Changing a nanobody against a bacterial centromere protein

The target is a protein from Pseudomonadota annotated as a centromere protein, or possibly one domain of it.

Target sequence: MKTYQGSCHCGEIQFEIDSELKSALKCDCSLCRKKNALMVGVHESQFRLISGADSLATYQWNMKIAKHHFCKICGIYTFHRRRSKPDEYGVNFFCLDNADIEPDQLQTERVHGSKLSVAD

The binding site spans strands bearing hydrophobic side chains and adjoining loops rich in charged ones. The binder is a nanobody of 116 residues.

Starting sequence: EVQLVESGGGLVQPGRSLTLSCAASGFTFSDYDMGWYRQAPGKQRELVAAIEGSSTYYADSVKGRFTISRDNAKNSIYLQMNSLRPEDTALYYCAADERFSIIFYWGQGTQVTVSS

Predicted complex (target, then binder):
């Protein structure tokens, strides 16, 4: 278990995670294809937003199954919270400033974009 | 201080109904989307139902049996649970999710046990 510091490109968003950095999430939904990010899941108790809450923008689509957060200044996708795993954040691996492993060393977990059924 | 206080849980027989309530305080209620989640022993917490403006969302496992509703005048949400099954046994949590923000609050939960 190690603490990693994360940031967007312009530095407005600063956060920390505690993780072993062993696995990553791959999702095949249309947004995930476009953002092209490698996501690492962490429990919410192992995630800390240090600064920049006012610089976060949030995008939600597809019955709002996830809240996608990115920096409104530089556009970097930082982390998300999913309704299907409400105790976790997904964190963009490439935002971790002190990651000491290569991305191809992460075990990939396939995630199919979860859907909530809606009553109209 | 933000508070989400769930109530209405209990022990019921299969096929019966319960209504859960969640009273909110400490924030501007109309700015938040609200939801019910549950956690069975040994499992991760899962979404049960959410209410966002006039839109409602349900997990497939409860669709047609559970109904979420919201009363802005009472700063409260409700979950009507009909045709309860043993697999609905869980600790049920109220959640408040500020729109377009990272802010998210959990309640402390109310236990629902469905057993003969």
């Amino acid at each position: 278990m190690k603490t990693y510091q994360g940031s967007c490109h312009c530095g407005e968003i600063q956060f920390e995670i505690d993780s072993e950095l062993k696995s990553a999430l791959k999702c095949d939904c249309s947004l995930c294809r476009k953002k092209n990010a490698l996501m690492v899941g962490v429990h919410e108790s192992q995630f800390r937003l240090i600064s920049g809450a006012d610089s976060l923008a949030t995008y939600q689509w597809n019955m709002k199954i996830a809240k996608h957060h990115f920096c409104k200044i530089c556009g970097i996708y930082t982390f998300h919270r999913r309704r299907s795993k409400p105790d976790e954040y997904g964190v963009n691996f490439f935002c971790l400033d002190n990651a000491d492993i290569e991305p191809d060393q992460l075990q990939t977990e396939r995630v199919h974009g979860s859907k909530l059924s809606v009553a109209d | 201080e933000v508070q989400l206080v769930e109530s209405g849980g209990g022990l019921v027989q299969p096929g019966r109904s319960l209504t859960l309530s969640c009273a909110a305080s400490g924030f501007t209620f109309s700015d938040y989307d609200m939801g019910w989640y549950r956690q069975a022993p040994g499992k991760q917490r899962e979404l049960v139902a959410a209410i966002e403006g006039s839109s409602t969302y349900y997990a497939d496992s409860v669709k047609g049996r559970f109904t979420i509703s919201r009363d802005n005048a009472k700063n409260s949400i409700y979950l009507q649970m009909n045709s309860l099954r043993p697999e609905d046994t869980a600790l049920y949590y109220c959640a408040a999710d500020e729109r377009f923000s990272i802010i998210f609050y959990w309640g402390q939960g109310t236990q629902v046990t469905v057993s003969s």

Nothing here is measured in a lab: structures and outcomes alike are computed predictions. Numbering runs sequentially along each chain and follows no antibody scheme. Every change is in the nanobody, and each design is built on and compared with the template, meaning the best design so far.

1. E98→D, F100→N and F104→I all fall in CDR3. The backbone of E98 hydrogen-bonds to target K67, F100 grazes target T58 and Q60, and F104 rests against target R81. Is this design predicted to bind better or worse than the starting template? Worse. No reliable pose emerges, so the cause is uncertain, though isoleucine may be a poor substitute for a flat ring lying against arginine.

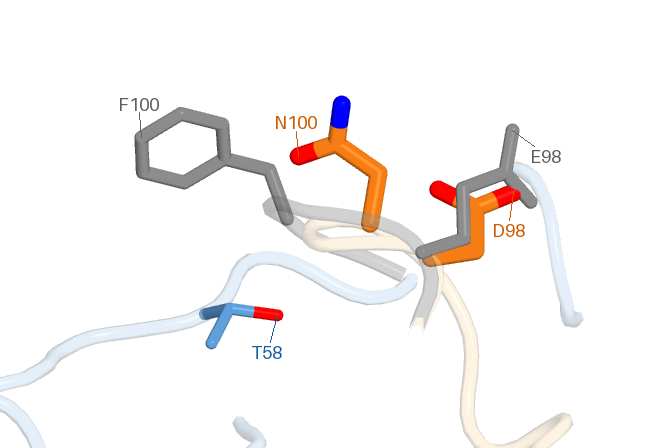
F100→N and E98→D near target T58, with old side chains in gray, new ones in orange and target residues in blue. In every panel, a dashed line is a polar contact in that particular model; only those that persist from model to model count as bonds in the text.

2. Y58→F alters a CDR2 residue that pairs backbone to backbone with target S117 and touches target A119. I102→L alters a CDR3 residue nestled among target L49, L56, H69, F79 and Y89. What binding prediction would you anticipate? A decline. The design cannot be placed with confidence. Phenylalanine can still make backbone bonds, so leucine's different branching is the likelier suspect, but the changes are not separated.

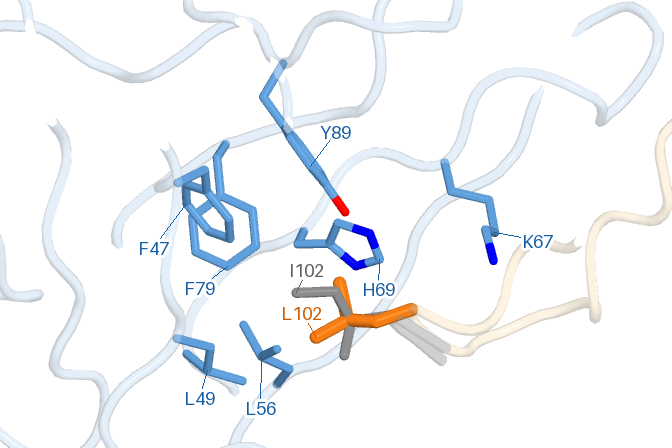
I102→L among target L49, L56, H69, F79 and Y89.

3. E52→D shortens a CDR2 acid that lies against target K64 and forms salt bridges with it and target R83. F100→N removes the ring skimming target T58 and Q60. Would you regret ordering this pair? No, predicted binding improves, and this becomes the template. D52 keeps the same partners, while N100 brushes target T58 and K67. Such similar contacts do not explain the gain.

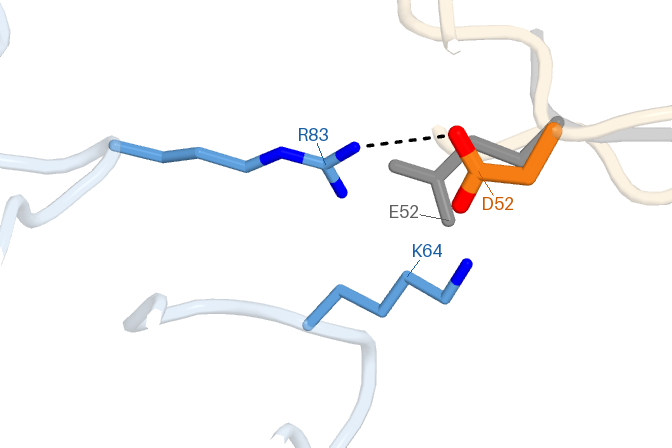
E52→D beside target K64 and R83.

4. D52→E restores the longer acid at the position bridging target K64 and R83, and E98→K reverses the charge of the residue whose backbone bonds to target K67. Does this undermine the template's predicted binding? No, it builds on it, and both changes carry forward. In a shifted pose, E52 meets target M63 and bridges target R83, while K98 only grazes target K67. Binder D33 switches its salt bridge from target K64 to K67, and binder Q44 and Y57 gain contact with target K85 and K64 respectively. The benefit may come from this overall reseating.

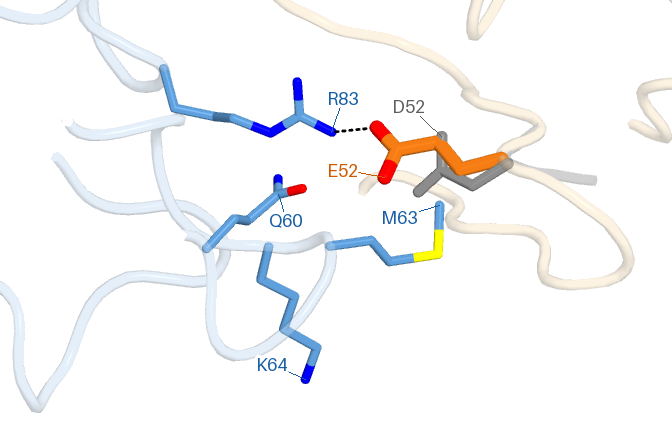
D52→E with target Q60, M63, K64 and R83.

5. S55→L, D97→Y and S101→N come together. In CDR2, S55 lightly touches target M63; in CDR3, D97 forms a salt bridge with target K67 and S101 skims target T58 and H69. Could they give a tighter hold? No, the predicted hold is far looser, with no dependable pose. Losing the acid that faces the target's lysine is a plausible cause.

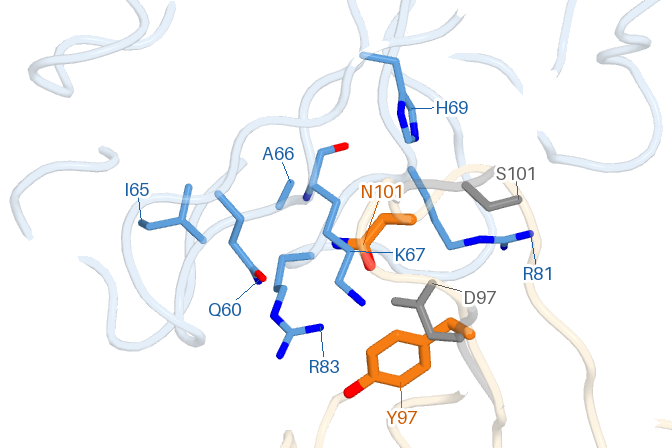
S101→N and D97→Y, laid onto the template's pose, near target K67, H69 and R83.

6. E52→L removes the acid touching target M63 and bridging target R83, and I102→V trims the side chain seated against target F47, L56, F79 and Y89. Would predicted binding be weaker or stronger? Much weaker, most likely. L52 leans on target R83, whose charge now pairs with binder D33 and D97. V102 touches target L56, H69 and F79 but misses F47 and Y89, suggesting that valine underfills this hydrophobic patch.

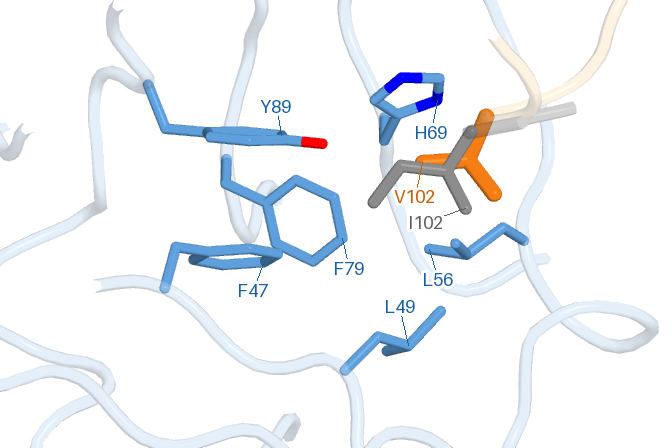
I102→V among target F47, L56, H69, F79 and Y89.

7. T56→Y in CDR2 and R99→W in CDR3 put aromatic rings where the old residues only brush target M63 and K67 respectively. Is the design expected to bind better or worse than the template? Far worse. Its placement is too uncertain to read contacts from, but the bulky rings may not fit at these margins.

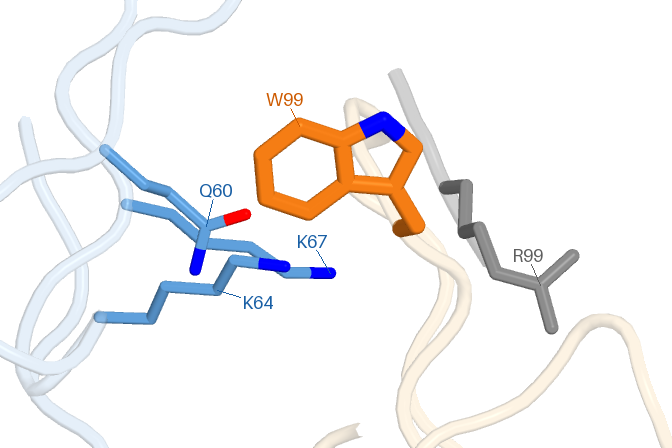
R99→W near target Q60, K64 and K67.

8. S101→L enlarges the serine grazing target T58 and H69, while I102→T puts a hydroxyl on the residue facing target F47, L56, F79 and Y89. What would you anticipate for binding? A large predicted decline, without a trustworthy pose. Threonine is smaller and more polar than isoleucine and probably suits that oily surface poorly, though L101 may also contribute.

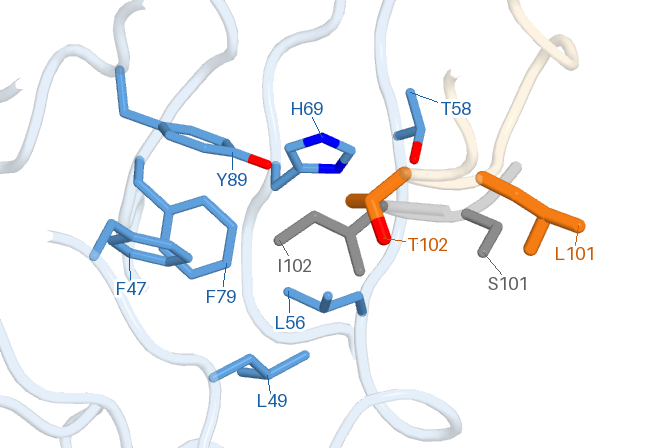
I102→T and S101→L with target F47, L56, T58, F79 and Y89.

9. S55→N alters a slight contact with target M63, D97→N neutralizes the partner of target K67, and I102→V shortens the residue in the hydrophobic patch. Is this an order you would regret? Probably; predicted binding gets much worse. N55 settles against target M63, and N97 still touches target K67 but without a salt bridge. V102 loses target F47, and binder E52 loses its bridge to target R83. Both lost charge pairs and poorer filling may matter.

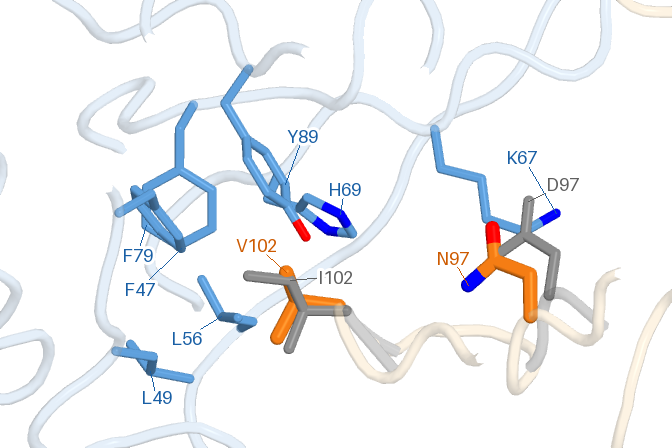
I102→V and D97→N with target F47, L56, K67, F79 and Y89.

10. D33→I removes the CDR1 acid paired with target K67, and S101→T adds a methyl group to the serine skimming target T58 and H69. Does this undermine the template's modelled binding? Yes, it does. The pose moves, with I33 against target M63 and the T101 backbone bonded to target K67. Salt bridges from binder R45 to target D87 and binder E52 to target R83 also vanish, and the new contacts apparently do not compensate.

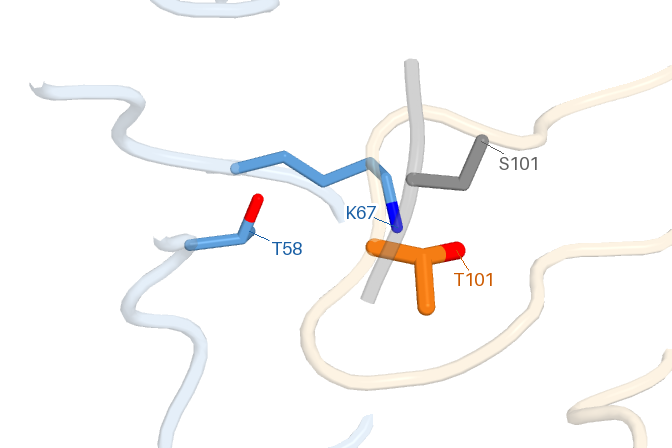
S101→T beside target T58 and K67.

11. E52→Y replaces the acid contacting target M63 and R83, Y57→R replaces the CDR2 ring lying against target M63, K64 and V118, and D97→E lengthens the partner of target K67. Could the predicted hold tighten? No, it loosens greatly. Y52 bonds to the backbone of target M63 and touches target K64 and I65, and E97 keeps its bridge. R57 meets target M63 and I65 but loses K64 and V118. Removing an acid and adding a base may be costly beside these positively charged loops.

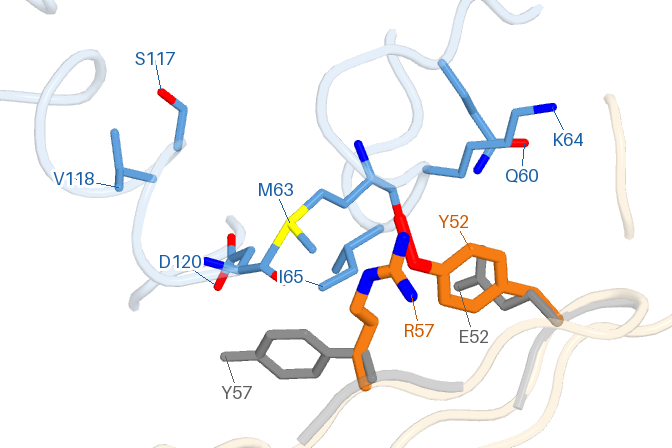
Y57→R and E52→Y with target M63, K64, I65 and V118.

12. D33→P replaces the acid bridging target K67, and S101→T alters the light contact with target T58 and H69. Should we expect weaker or stronger binding? Far weaker, most likely. No convincing pose is found. As with isoleucine, position 33 loses its charge, and proline may also distort the backbone; S101→T is in both designs, however, and could share the blame.

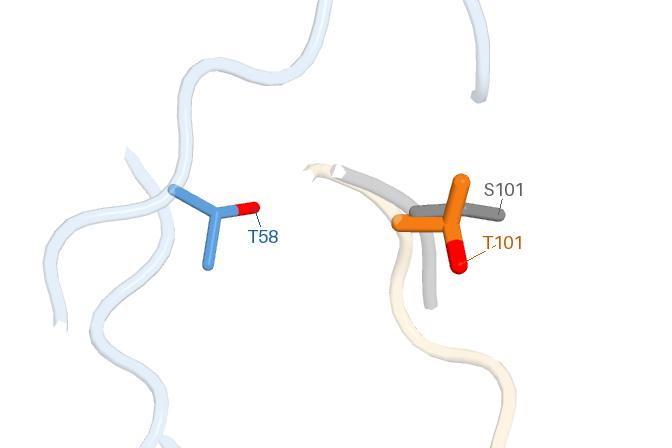
S101→T beside target T58.

13. D33→E lengthens the acid paired with target K67, G53→D alters a CDR2 residue with no steady target contact, and S55→R extends the serine grazing target M63. Better or worse than the template? Predicted binding is better, and all three changes carry forward. E33 bridges both target K67 and R83 and touches target M63, while binder E52 gives up its contacts with the latter two. R55 lies against target M63, and D53 has no steady partner. Glutamate's longer reach is an appealing explanation, although no change is isolated.

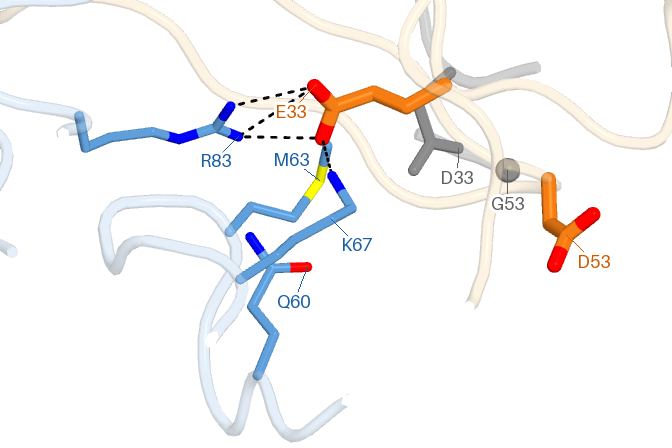
D33→E and G53→D with target Q60, M63, K67 and R83.

14. Y57→F takes the hydroxyl off the ring against target M63, K64 and V118, S101→R enlarges the serine near target T58 and H69, and F104→Y adds a hydroxyl to the ring on target R81. What outcome would you anticipate? A steep decline in predicted binding. With the pose unresolved, contacts offer no explanation, but a long cation at 101 may disturb the seating of neighbouring I102.

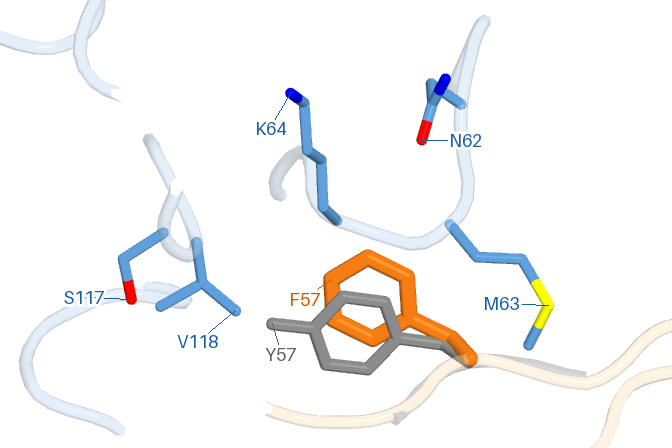
Y57→F, laid onto the template's pose, near target M63, K64 and V118.

15. R55→F swaps the arginine on target M63 for a ring, and F104→W enlarges the ring on target R81. Would ordering these bring regret? Probably, as computed binding gets much worse. The nanobody finds no well-defined position. Tryptophan may be too large for its space, or position 55 may need a flexible, polar side chain.

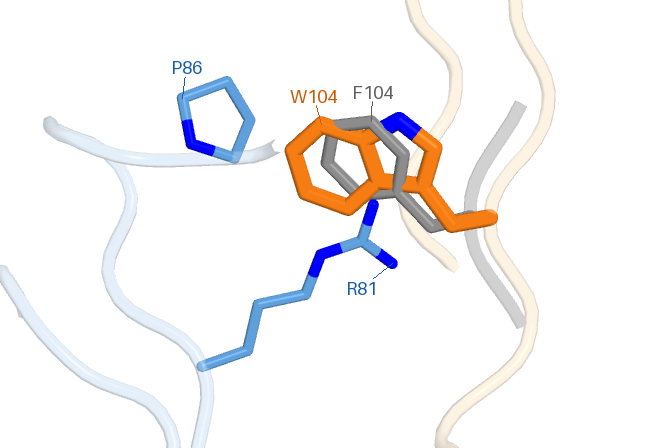
F104→W beside target R81 and P86.

16. T56→Y enlarges a residue just touching target M63, and I102→S shrinks the one contacting target F47, L56, F79 and Y89. Does this undermine the template's predicted binding? Yes, severely, and no reliable pose remains. Serine presumably leaves the hydrophobic patch uncovered, although T56→Y also appears in design 7 and may carry its own cost.

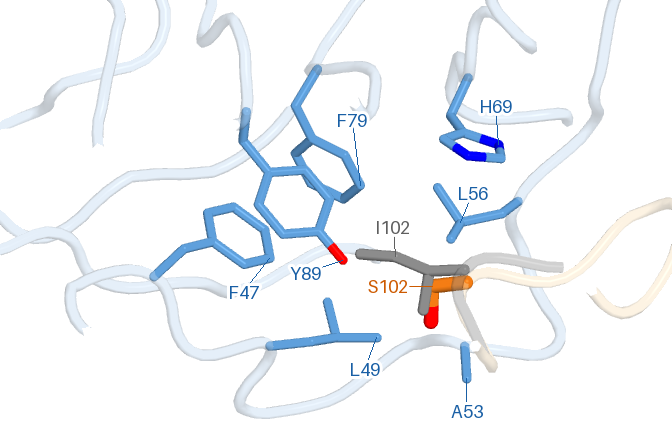
I102→S, laid onto the template's pose, among target F47, L56, F79 and Y89.

17. Y57→E, N100→L and F104→E replace, in turn, the ring on target M63, K64 and V118, an amide brushing target L56 and T58, and the ring on target R81. Could they tighten the hold? No, the modelled hold is much looser. In a displaced pose, E57 bridges target R83, E104 bridges target R81, and the L100 backbone bonds to target Q60, but binder E33 loses target K67. The new charge pairs seem a poor exchange for aromatic packing.

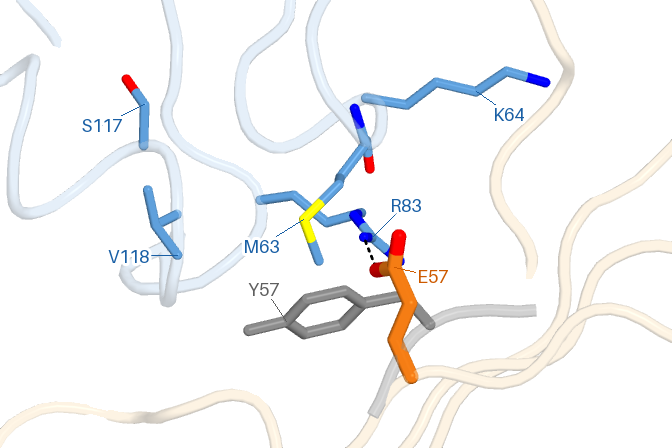
Y57→E with target M63, K64, R83 and V118.

18. R55→W and N100→L put hydrophobic side chains where arginine rests on target M63 and asparagine skims target L56 and T58. Weaker or stronger than the template? Much weaker, by prediction. There is no dependable pose to explain why, though these positions may be partly exposed to water and better served by polar groups.

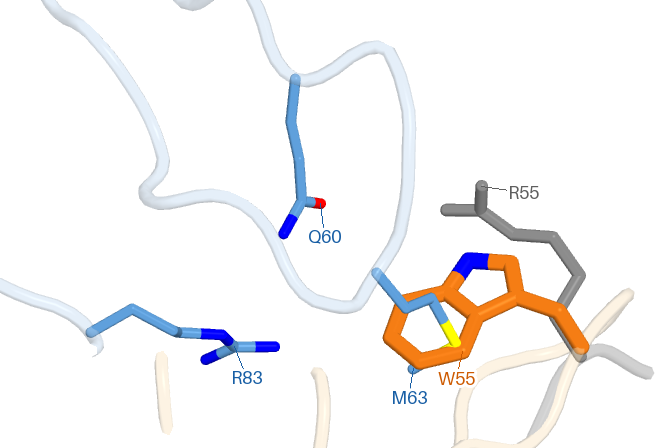
R55→W, laid onto the template's pose, near target Q60, M63 and R83.

19. Y57→D puts a short acid in place of the ring on target M63, K64 and V118, and F104→Y adds a hydroxyl beside target R81. Is predicted binding better or worse? Far worse. D57 touches target K64 and bridges target R83, and Y104 stays on target R81, but the nanobody shifts. Binder E33 loses its bridge to target K67, and binder W106 its hydrogen bond to target E44. As in design 17, an acid at 57 may draw the binder into a poorer arrangement.

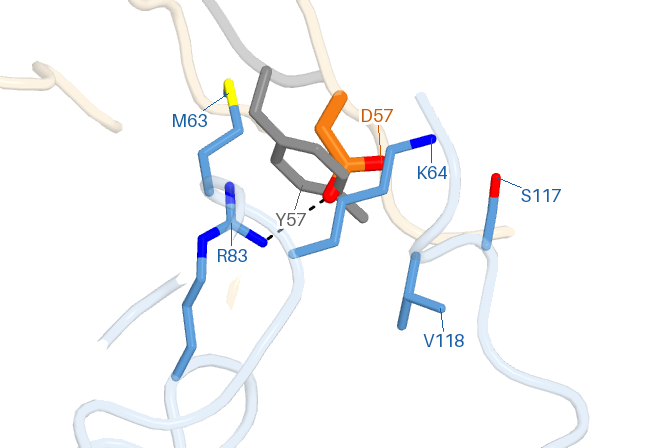
Y57→D with target M63, K64, R83 and V118.

The best overall is design 13, which has a confidently modelled interface and is predicted to bind far better than the start. It carries D33→E, G53→D, S55→R, E98→K and F100→N.

Final sequence: EVQLVESGGGLVQPGRSLTLSCAASGFTFSDYEMGWYRQAPGKQRELVAAIEDSRTYYADSVKGRFTISRDNAKNSIYLQMNSLRPEDTALYYCAADKRNSIIFYWGQGTQVTVSS

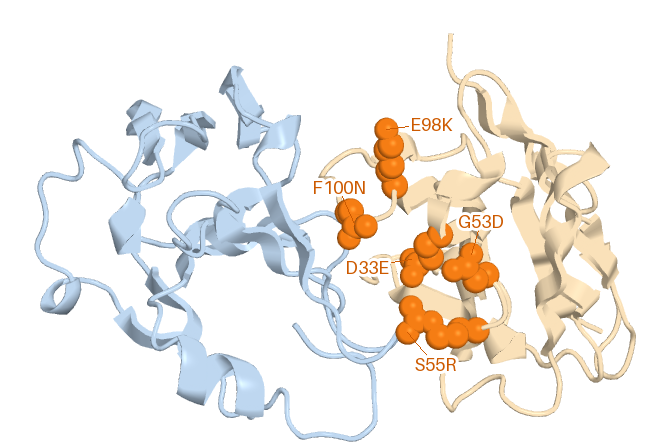
The whole final complex, with the target pale blue, the binder pale orange and side chains that differ from the start as orange spheres.

Because the changes come in groups, the lessons for single positions are inferences. The predictions favor isoleucine at binder position 102 to cover target F47, L56, F79 and Y89, phenylalanine at 104 against target R81, and tyrosine at 57 against target M63, K64 and V118. They favor acids facing the basic loops, with binder E33 reaching target K67 and R83 and binder D97 also pairing with target K67. Arginine at 55 lies along target M63. The framework contributes as well: binder Y37 and W106 meet target P86, W106 bonds to target E44, R45 pairs with target D87, and Q44 and L47 touch target K85 and R83 respectively.

The predictions disfavor designs that shrink or reshape binder I102, remove the acid at 33 or 97, replace Y57 or F104, enlarge S101, or add aromatic bulk at 55, 56 or 99. Above all, they favor keeping the hydrophobic and aromatic contacts intact and placing salt bridges around them, since every design that trades a ring for a new salt bridge fares much worse.